The target was a DUF126 domain-containing protein from Gemmatimonadetes.

Target sequence: MPCLQGRALIAGEIAAPAAVSRVGFNPFASFCDQFDGGIDTAVCGDPQNAELFGEPLTGRIVLAPFCVGSTSAGPCWERMAELGLAPAGLLLPGDVDPLTAGGLILADVWLDTPIVCVDRLGPELLDRVETGDELRVGRDGVVSW

Starting antibody Fv, numbered sequentially along each chain: VH: QVQLQESGPGLVKPSETLSLTCTVSGFDLVFYSVHWVRQAPGKGLEWLGVIDREFDIYYNTPFTSRLTISVDTSKNQFSLKLSSVTAADTAVYYCARGYGNYFPHWGQGTLVTVSS VL: EIVLTQSPDFQSVTPKEKVTITCRASQSVGLDLHWYQQKPDQSPKLLIKHAYLLQSGIPSRFSGSGSGTDFTLTINSLEAEDAATYYCQQSIDYPYTFGQGTKLEIK

A model of the two together, with the target as the first chain:
Amino acid sequence: MPCLQGRALIAGEIAAPAAVSRVGFNPFASFCDQFDGGIDTAVCGDPQNAELFGEPLTGRIVLAPFCVGSTSAGPCWERMAELGLAPAGLLLPGDVDPLTAGGLILADVWLDTPIVCVDRLGPELLDRVETGDELRVGRDGVVSW
Amino acid sequence: QVQLQESGPGLVKPSETLSLTCTVSGFDLVFYSVHWVRQAPGKGLEWLGVIDREFDIYYNTPFTSRLTISVDTSKNQFSLKLSSVTAADTAVYYCARGYGNYFPHWGQGTLVTVSS
Amino acid sequence: EIVLTQSPDFQSVTPKEKVTITCRASQSVGLDLHWYQQKPDQSPKLLIKHAYLLQSGIPSRFSGSGSGTDFTLTINSLEAEDAATYYCQQSIDYPYTFGQGTKLEIK
């Protein structure tokens, strides 16, 4: 089973299907209409994300080259965690941006609802993994598929 | 629970100013925009304008000289003022909360009649 | 201003039948086209967002399709409660605009 070592920004042990975005992941556009809750599963609502548009996100492991969007990116992640609708994890080849990091840390520390985040994984996963593939993440930041 | 409730006068005289308030609850303004839409009796829906989550305001072109949209965040109230009204402004007025660009939540609407 | 033209303006339909309503935009709106249902004396109700995505709580007999300038709302086995007026709405550019409406009645 191939594996890669990254930086465990938000540590956790998870296994779930991948949701792969080969363009930047915009959390505001993807989650926007679901911040009210009252649903069991958040579905990607970003029409600019051809790969994920219409795909379930709740409980999946999002793999993307980076996050994009407005200064509300952190609040989007935190709100989805609060609602129990967030992805199980976020995997990035480079460094996570500070706004996303802030929201993930608040979800972990203040809400006790961590979204596992491993960054600095390098670009290989985006070449090897497809939406629906099972990904495993260890607390040490090891990702296997 | 998300709620939007329009309130205002039912009757306004021609040439006066129509004033409406939309009271909102159950959502954080950082995520959402508030739009005003009206519907003349027996007619379709007409978008009037928006105050977005960054508090920028945009008006439909015919209304730019007569329409003022504003917010009082301390009261969770959005306001619409339409000056110099005529019978053509008789309509049901809705406030609606947008997820960027579509409207999953609408108020009940309030009928405003412009008549002497 | 982007004009949305719906067809038909009015349709009398039999329960259990498939109903198709179209919306044509005067210029491309990409996927930024949304569908609403409005019953008499009620506020509009969002059915479909971004051309395809079913709003939470809407029955699966409703579906949307299209992109660019040509869009379709489909009701796949009409129920009596679906008698209403249907509107499309674009959001690619201000001012946001609505189609003129399509009224469905039950035969």

All structures were predicted, and every effect on binding was estimated from those models rather than measured.

The first mutant changed K to N at position 49 of the light chain, in the framework, and was computed to be unfavorable against the starting design. A long, positively charged side chain became a short, neutral amide. Neither antibody could be placed reliably on the target, so no particular contact explained the loss. Light K49 was kept.

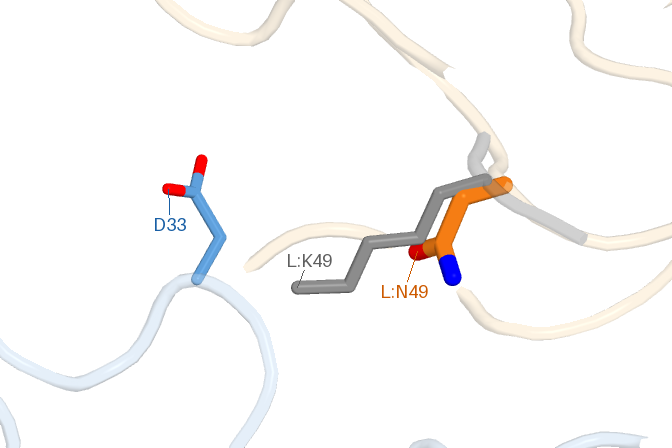
Light K to N at position 49 is shown with target D33, with the old side chain in gray, the new one in orange and the target in blue. Here and below, any dashes link polar atoms that lie close in one sampled model; the text counts only contacts that most of the models share.

Changing Y to F at position 99, in heavy CDR-H3, was computed to be neutral. The mutation removed a hydroxyl group and preserved the aromatic ring. The hydroxyl seemed to matter little at this stage, although the binding geometry was uncertain with either residue. The starting sequence remained the best design so far.

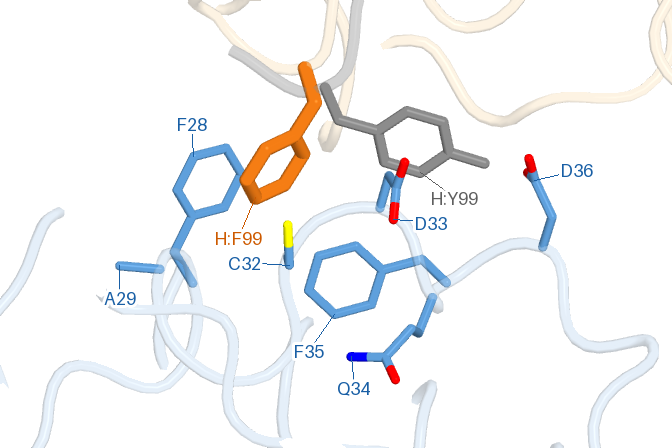
Heavy Y to F at position 99 is shown with target F28, A29 and C32 through D36.

In heavy CDR-H1, F to R at position 31 was computed to be unfavorable. A flexible, charged side chain replaced a hydrophobic ring. This may have reflected a need for nonpolar surface here, but neither model was dependable enough to show it, and heavy F31 stayed.

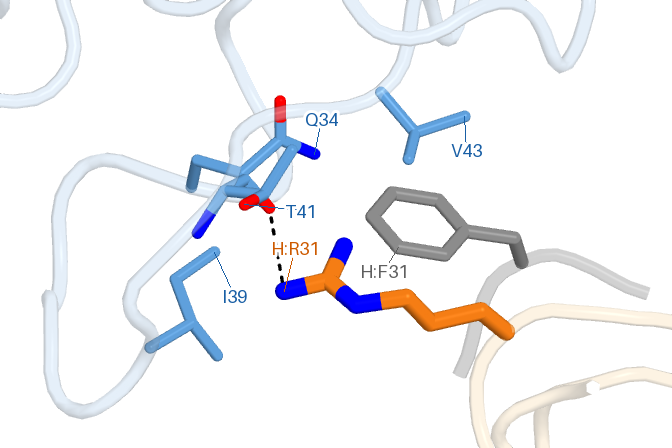
Heavy F to R at position 31 is shown with target Q34, I39, T41 and V43, with the old binder laid onto the new pose.

The neighboring heavy mutation, Y to H at position 32, made no appreciable computed difference. Both side chains are flat rings that can form hydrogen bonds, which might explain why one could stand in for the other. The antibody's placement was still unresolved, and the mutation was not adopted.

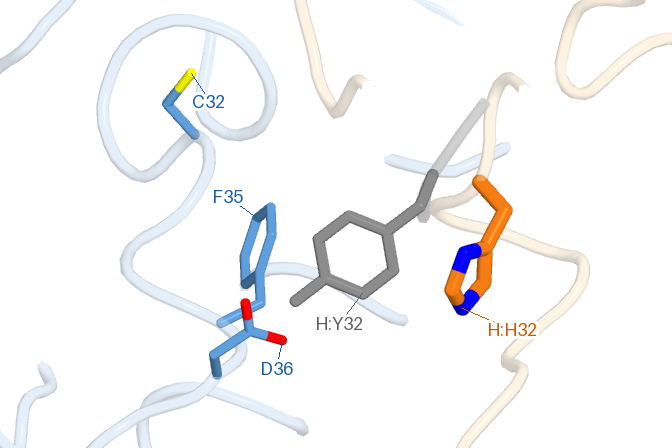
Heavy Y to H at position 32 is shown with target C32, F35 and D36.

A mutant with Q to K at position 55, in light CDR-L2, was computed to be unfavorable. It put a positive charge where a neutral amide had been. Without a trustworthy complex, the cause remained open, and light Q55 was retained.

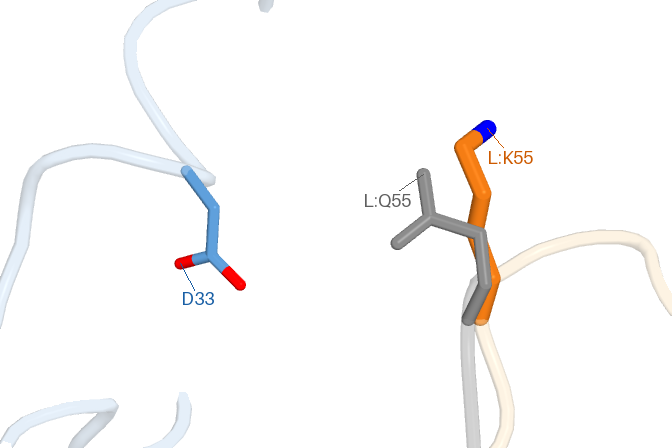
Light Q to K at position 55 is shown with target D33.

Two heavy mutations were then combined, Y to I at position 32 and Y to K at position 99, and the computed effect was unfavorable. CDR-H1 and CDR-H3 each lost an aromatic ring, one to a branched hydrocarbon and the other to a charged chain. The models were too uncertain to interpret, and either mutation could have been responsible. Both were dropped.

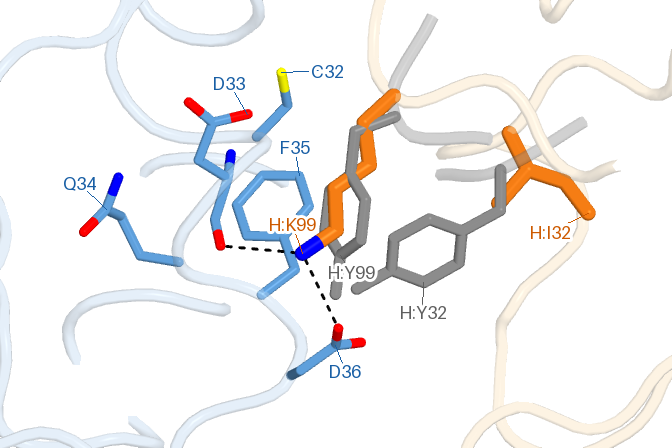
Heavy Y to I at position 32 and Y to K at position 99 are shown with target C32 through D36.

Also in heavy CDR-H3, Y to S at position 102 was computed to be unfavorable. S retains a hydroxyl but lacks the ring and reach of Y, so the result hinted that size mattered here. No reliable contacts were available to confirm this, and the starting sequence was still the best design so far.

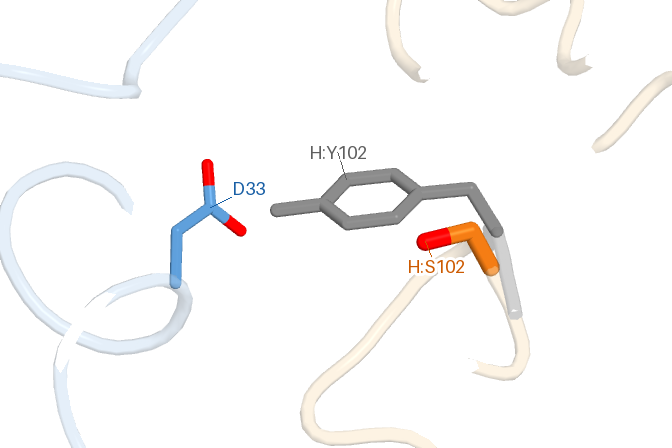
Heavy Y to S at position 102 is shown with target D33.

In heavy CDR-H2, R to H at position 53 was computed to be favorable. Whereas the design with heavy R53 had no well-defined placement, the mutant settled into a confident one, with heavy H53 resting against target F28 and hydrogen bonding to target S70. A compact ring with polar nitrogens plausibly suited this pairing of an aromatic side chain and a hydroxyl better than a long, charged chain did. The mutant became the best design so far.

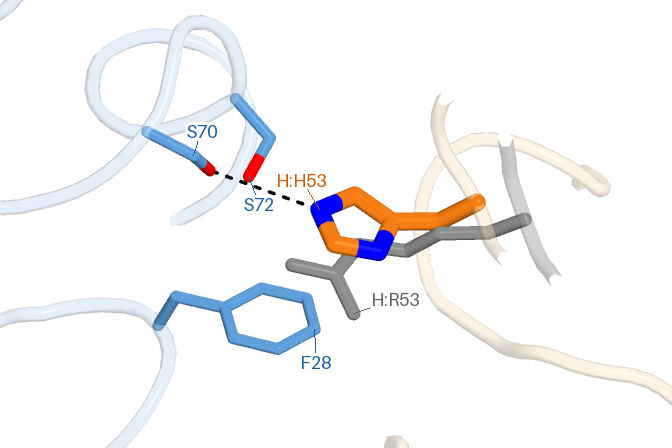
Heavy R to H at position 53 is shown with target F28, S70 and S72.

On that background, the heavy pair of F to I at position 31 and N to R at position 101 was computed to be strongly unfavorable. Heavy F31 had nestled against target F35, P75, C76 and R79, while heavy N101, in CDR-H3, had made no consistent contact. After the mutations, the antibody could no longer be positioned with confidence. Removing the ring from a largely nonpolar patch was a plausible cause, but so was adding a bulky charge to CDR-H3. Neither mutation was carried forward.

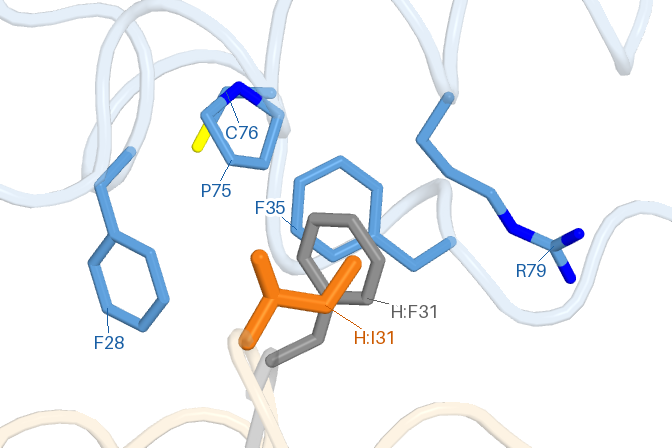
Heavy F to I at position 31 is shown with target F28, F35, P75, C76 and R79.

The light mutation Q to Y at position 55 was computed to be neutral. Old and new side chains alike only grazed target D33. Light K49 gained some packing against that same residue, without a net benefit. Position 55 appeared to lie at the rim of the interface, where a larger ring found little to hold, and Q was left in place.

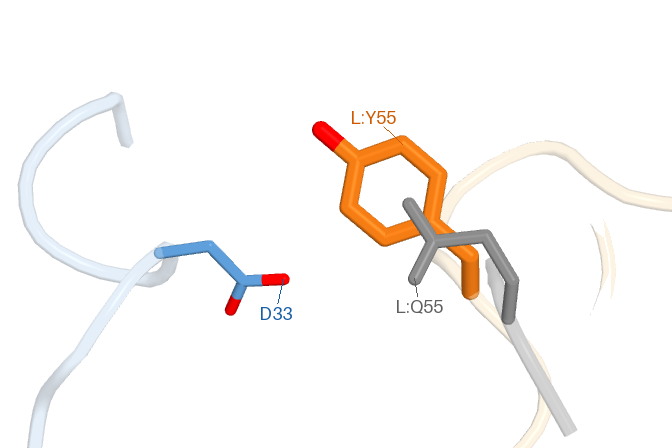
Light Q to Y at position 55 is shown with target D33.

With Y to F at position 102 of the heavy chain, computed binding was essentially unchanged. Heavy Y102 had lain against target C32 and D33 and formed a hydrogen bond to the latter. F preserved the packing and gave up the bond. Together with the earlier S mutant, this suggested that the ring contributed more than the hydroxyl. The best design so far kept Y.

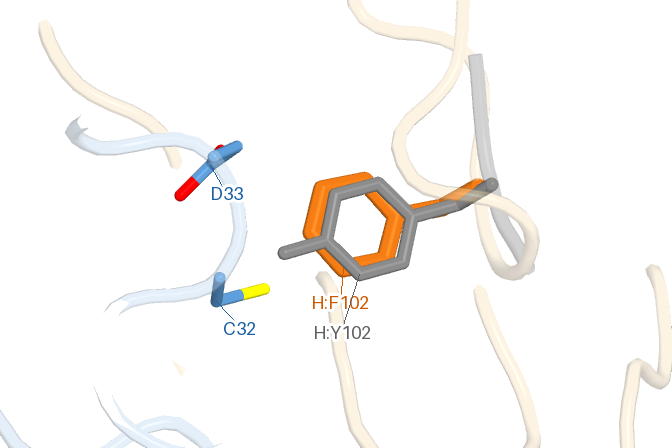
Heavy Y to F at position 102 is shown with target C32 and D33.

In light CDR-L1, D to Y at position 32 was computed to be strongly favorable. Light D32 had scarcely reached target P47, whereas Y packed against it and hydrogen bonded to target Q48. Aromatic rings sit well against the ring of a proline, and the mutation also removed a negative charge from beside this nonpolar surface, so both effects may have helped.

The rest of the interface adjusted as well. Heavy Y99 and H105 gained packing against target D36, while heavy F31 lost its contact with target F35 and light Y52 lost its contact with target F53. This mutant, carrying heavy H53 and light Y32, became the best design so far.

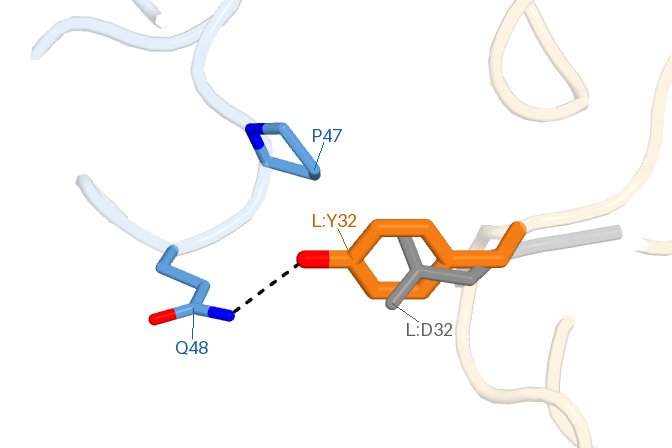
Light D to Y at position 32 is shown with target P47 and Q48.

The computed effect of P to S at position 104, in heavy CDR-H3, was unfavorable. Heavy P104 had pressed against target D33, which S only brushed. Heavy Y99 lost its packing and hydrogen bond with target D36, and heavy F27 came away from target R79. New packing of heavy F31 against target F35 and a hydrogen bond from heavy Y99 to the backbone of target F28 did not compensate. Because P restricts the backbone, it probably helped shape the loop as well as supplying a contact, and it was retained.

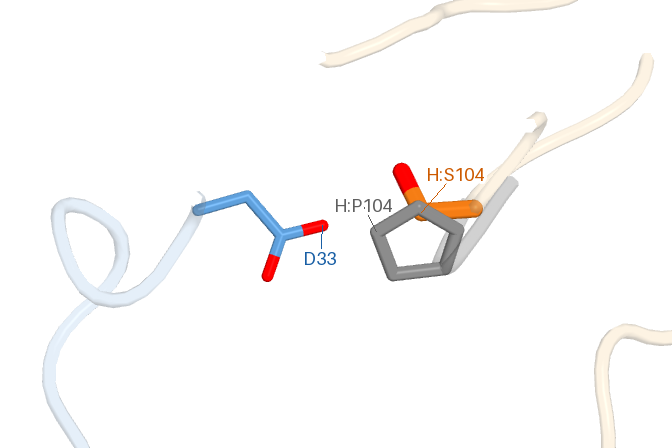
Heavy P to S at position 104 is shown with target D33.

Another heavy mutant, Y to N at position 102, was computed to be unfavorable. Heavy Y102 had both packed against and hydrogen bonded to target D33, but the shorter N hardly reached it. Around that same target residue, light K49 traded a salt bridge for simple packing and heavy Y99 lost contact, although light H50 gained a hydrogen bond. Heavy F31 also regained target F35. With F tolerated and both S and N disfavored, position 102 appeared to need a large ring more than a polar group. Y stayed.

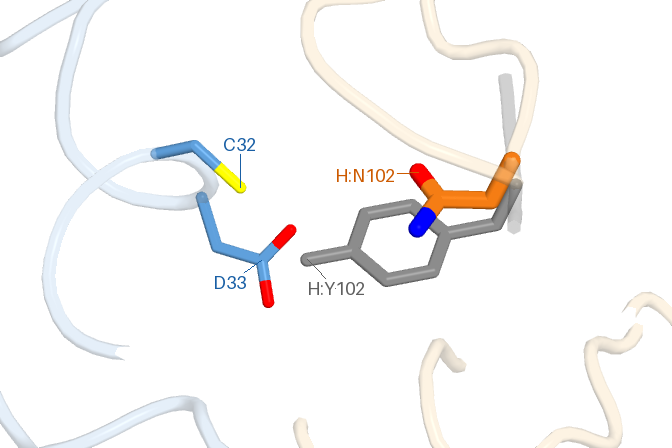
Heavy Y to N at position 102 is shown with target C32 and D33.

A heavy double mutant, with V to I at position 30 in CDR-H1 and Y to S at position 99 in CDR-H3, was computed to be favorable. Heavy V30 had contacted target F28, F35, P75 and C76, whereas I only skimmed target P75. Heavy Y99 had spread across target F28, C32, D33, F35 and D36, hydrogen bonding to the last of these. The smaller S kept the packing against target C32 and D33 and formed a hydrogen bond to the backbone of target D33.

Both mutated positions thus touched less of the target, and heavy F27 and H105 also lost their contacts with target R79 and D36, respectively. In return, heavy F31 and Y32 gained packing against target F35, and heavy Y32 bonded to the backbone of target D36. One reading was that the loops resettled and brought the CDR-H1 rings closer to the target. Neither mutation was tested alone, so the gain could be assigned only to the pair, and both were kept.

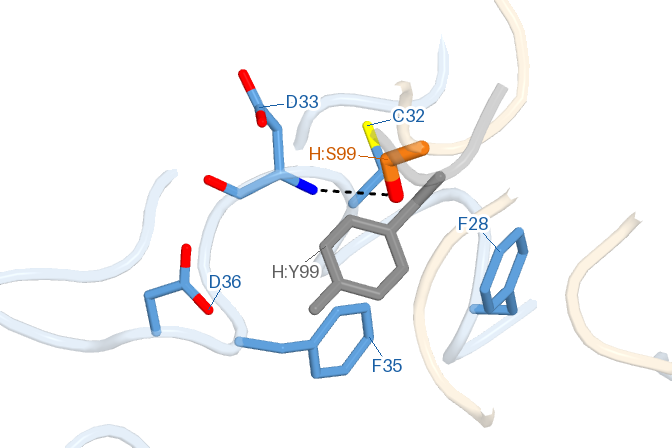
Heavy Y to S at position 99 is shown with target F28, C32, D33, F35 and D36.

This double mutant was the best design overall, differing from the start by heavy I30, H53 and S99 and light Y32. Its interface was predicted with confidence, and its binding was computed to be far more favorable than that of the starting design.

Final sequence: VH: QVQLQESGPGLVKPSETLSLTCTVSGFDLIFYSVHWVRQAPGKGLEWLGVIDHEFDIYYNTPFTSRLTISVDTSKNQFSLKLSSVTAADTAVYYCARGSGNYFPHWGQGTLVTVSS VL: EIVLTQSPDFQSVTPKEKVTITCRASQSVGLYLHWYQQKPDQSPKLLIKHAYLLQSGIPSRFSGSGSGTDFTLTINSLEAEDAATYYCQQSIDYPYTFGQGTKLEIK

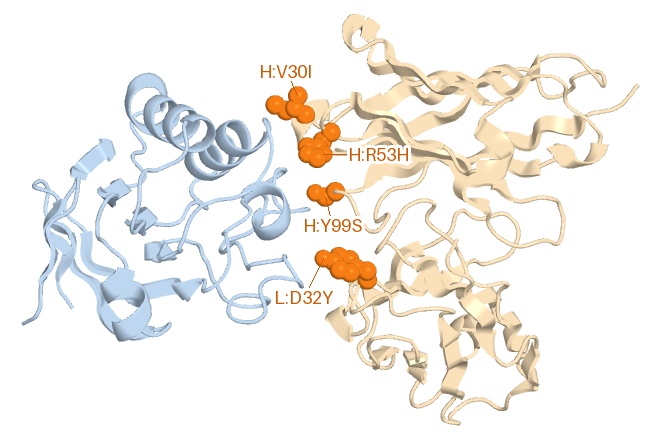
The whole final complex is shown with the target in pale blue, the binder in pale orange and the side chains that differ from the start as orange spheres.

Against this target, the predictions favored rings on the nonpolar patches. Heavy F31 covered target F35 and the helical residues P75, C76 and R79, heavy Y32 engaged target F35 and D36, and heavy H53 met target F28. On the light chain, Y32 packed against target P47 and hydrogen bonded to target Q48, while light L31, H50, Y52 and L53 between them covered target P47 and F53.

The models also favored polar partners and close packing around the target's acidic loop. Heavy R97 formed salt bridges with target D33 and D36, supported by an aromatic ring at heavy position 102, a rigid P at heavy position 104 and, in combination with heavy I30, a small hydrogen-bonding S at heavy position 99. Farther out, heavy D28 paired with target R79, and heavy E54 bonded to target S70. The predictions argued against R at heavy positions 31 and 53, small polar residues at heavy positions 102 and 104, and, in the light chain, D at position 32, N at position 49 and K at position 55.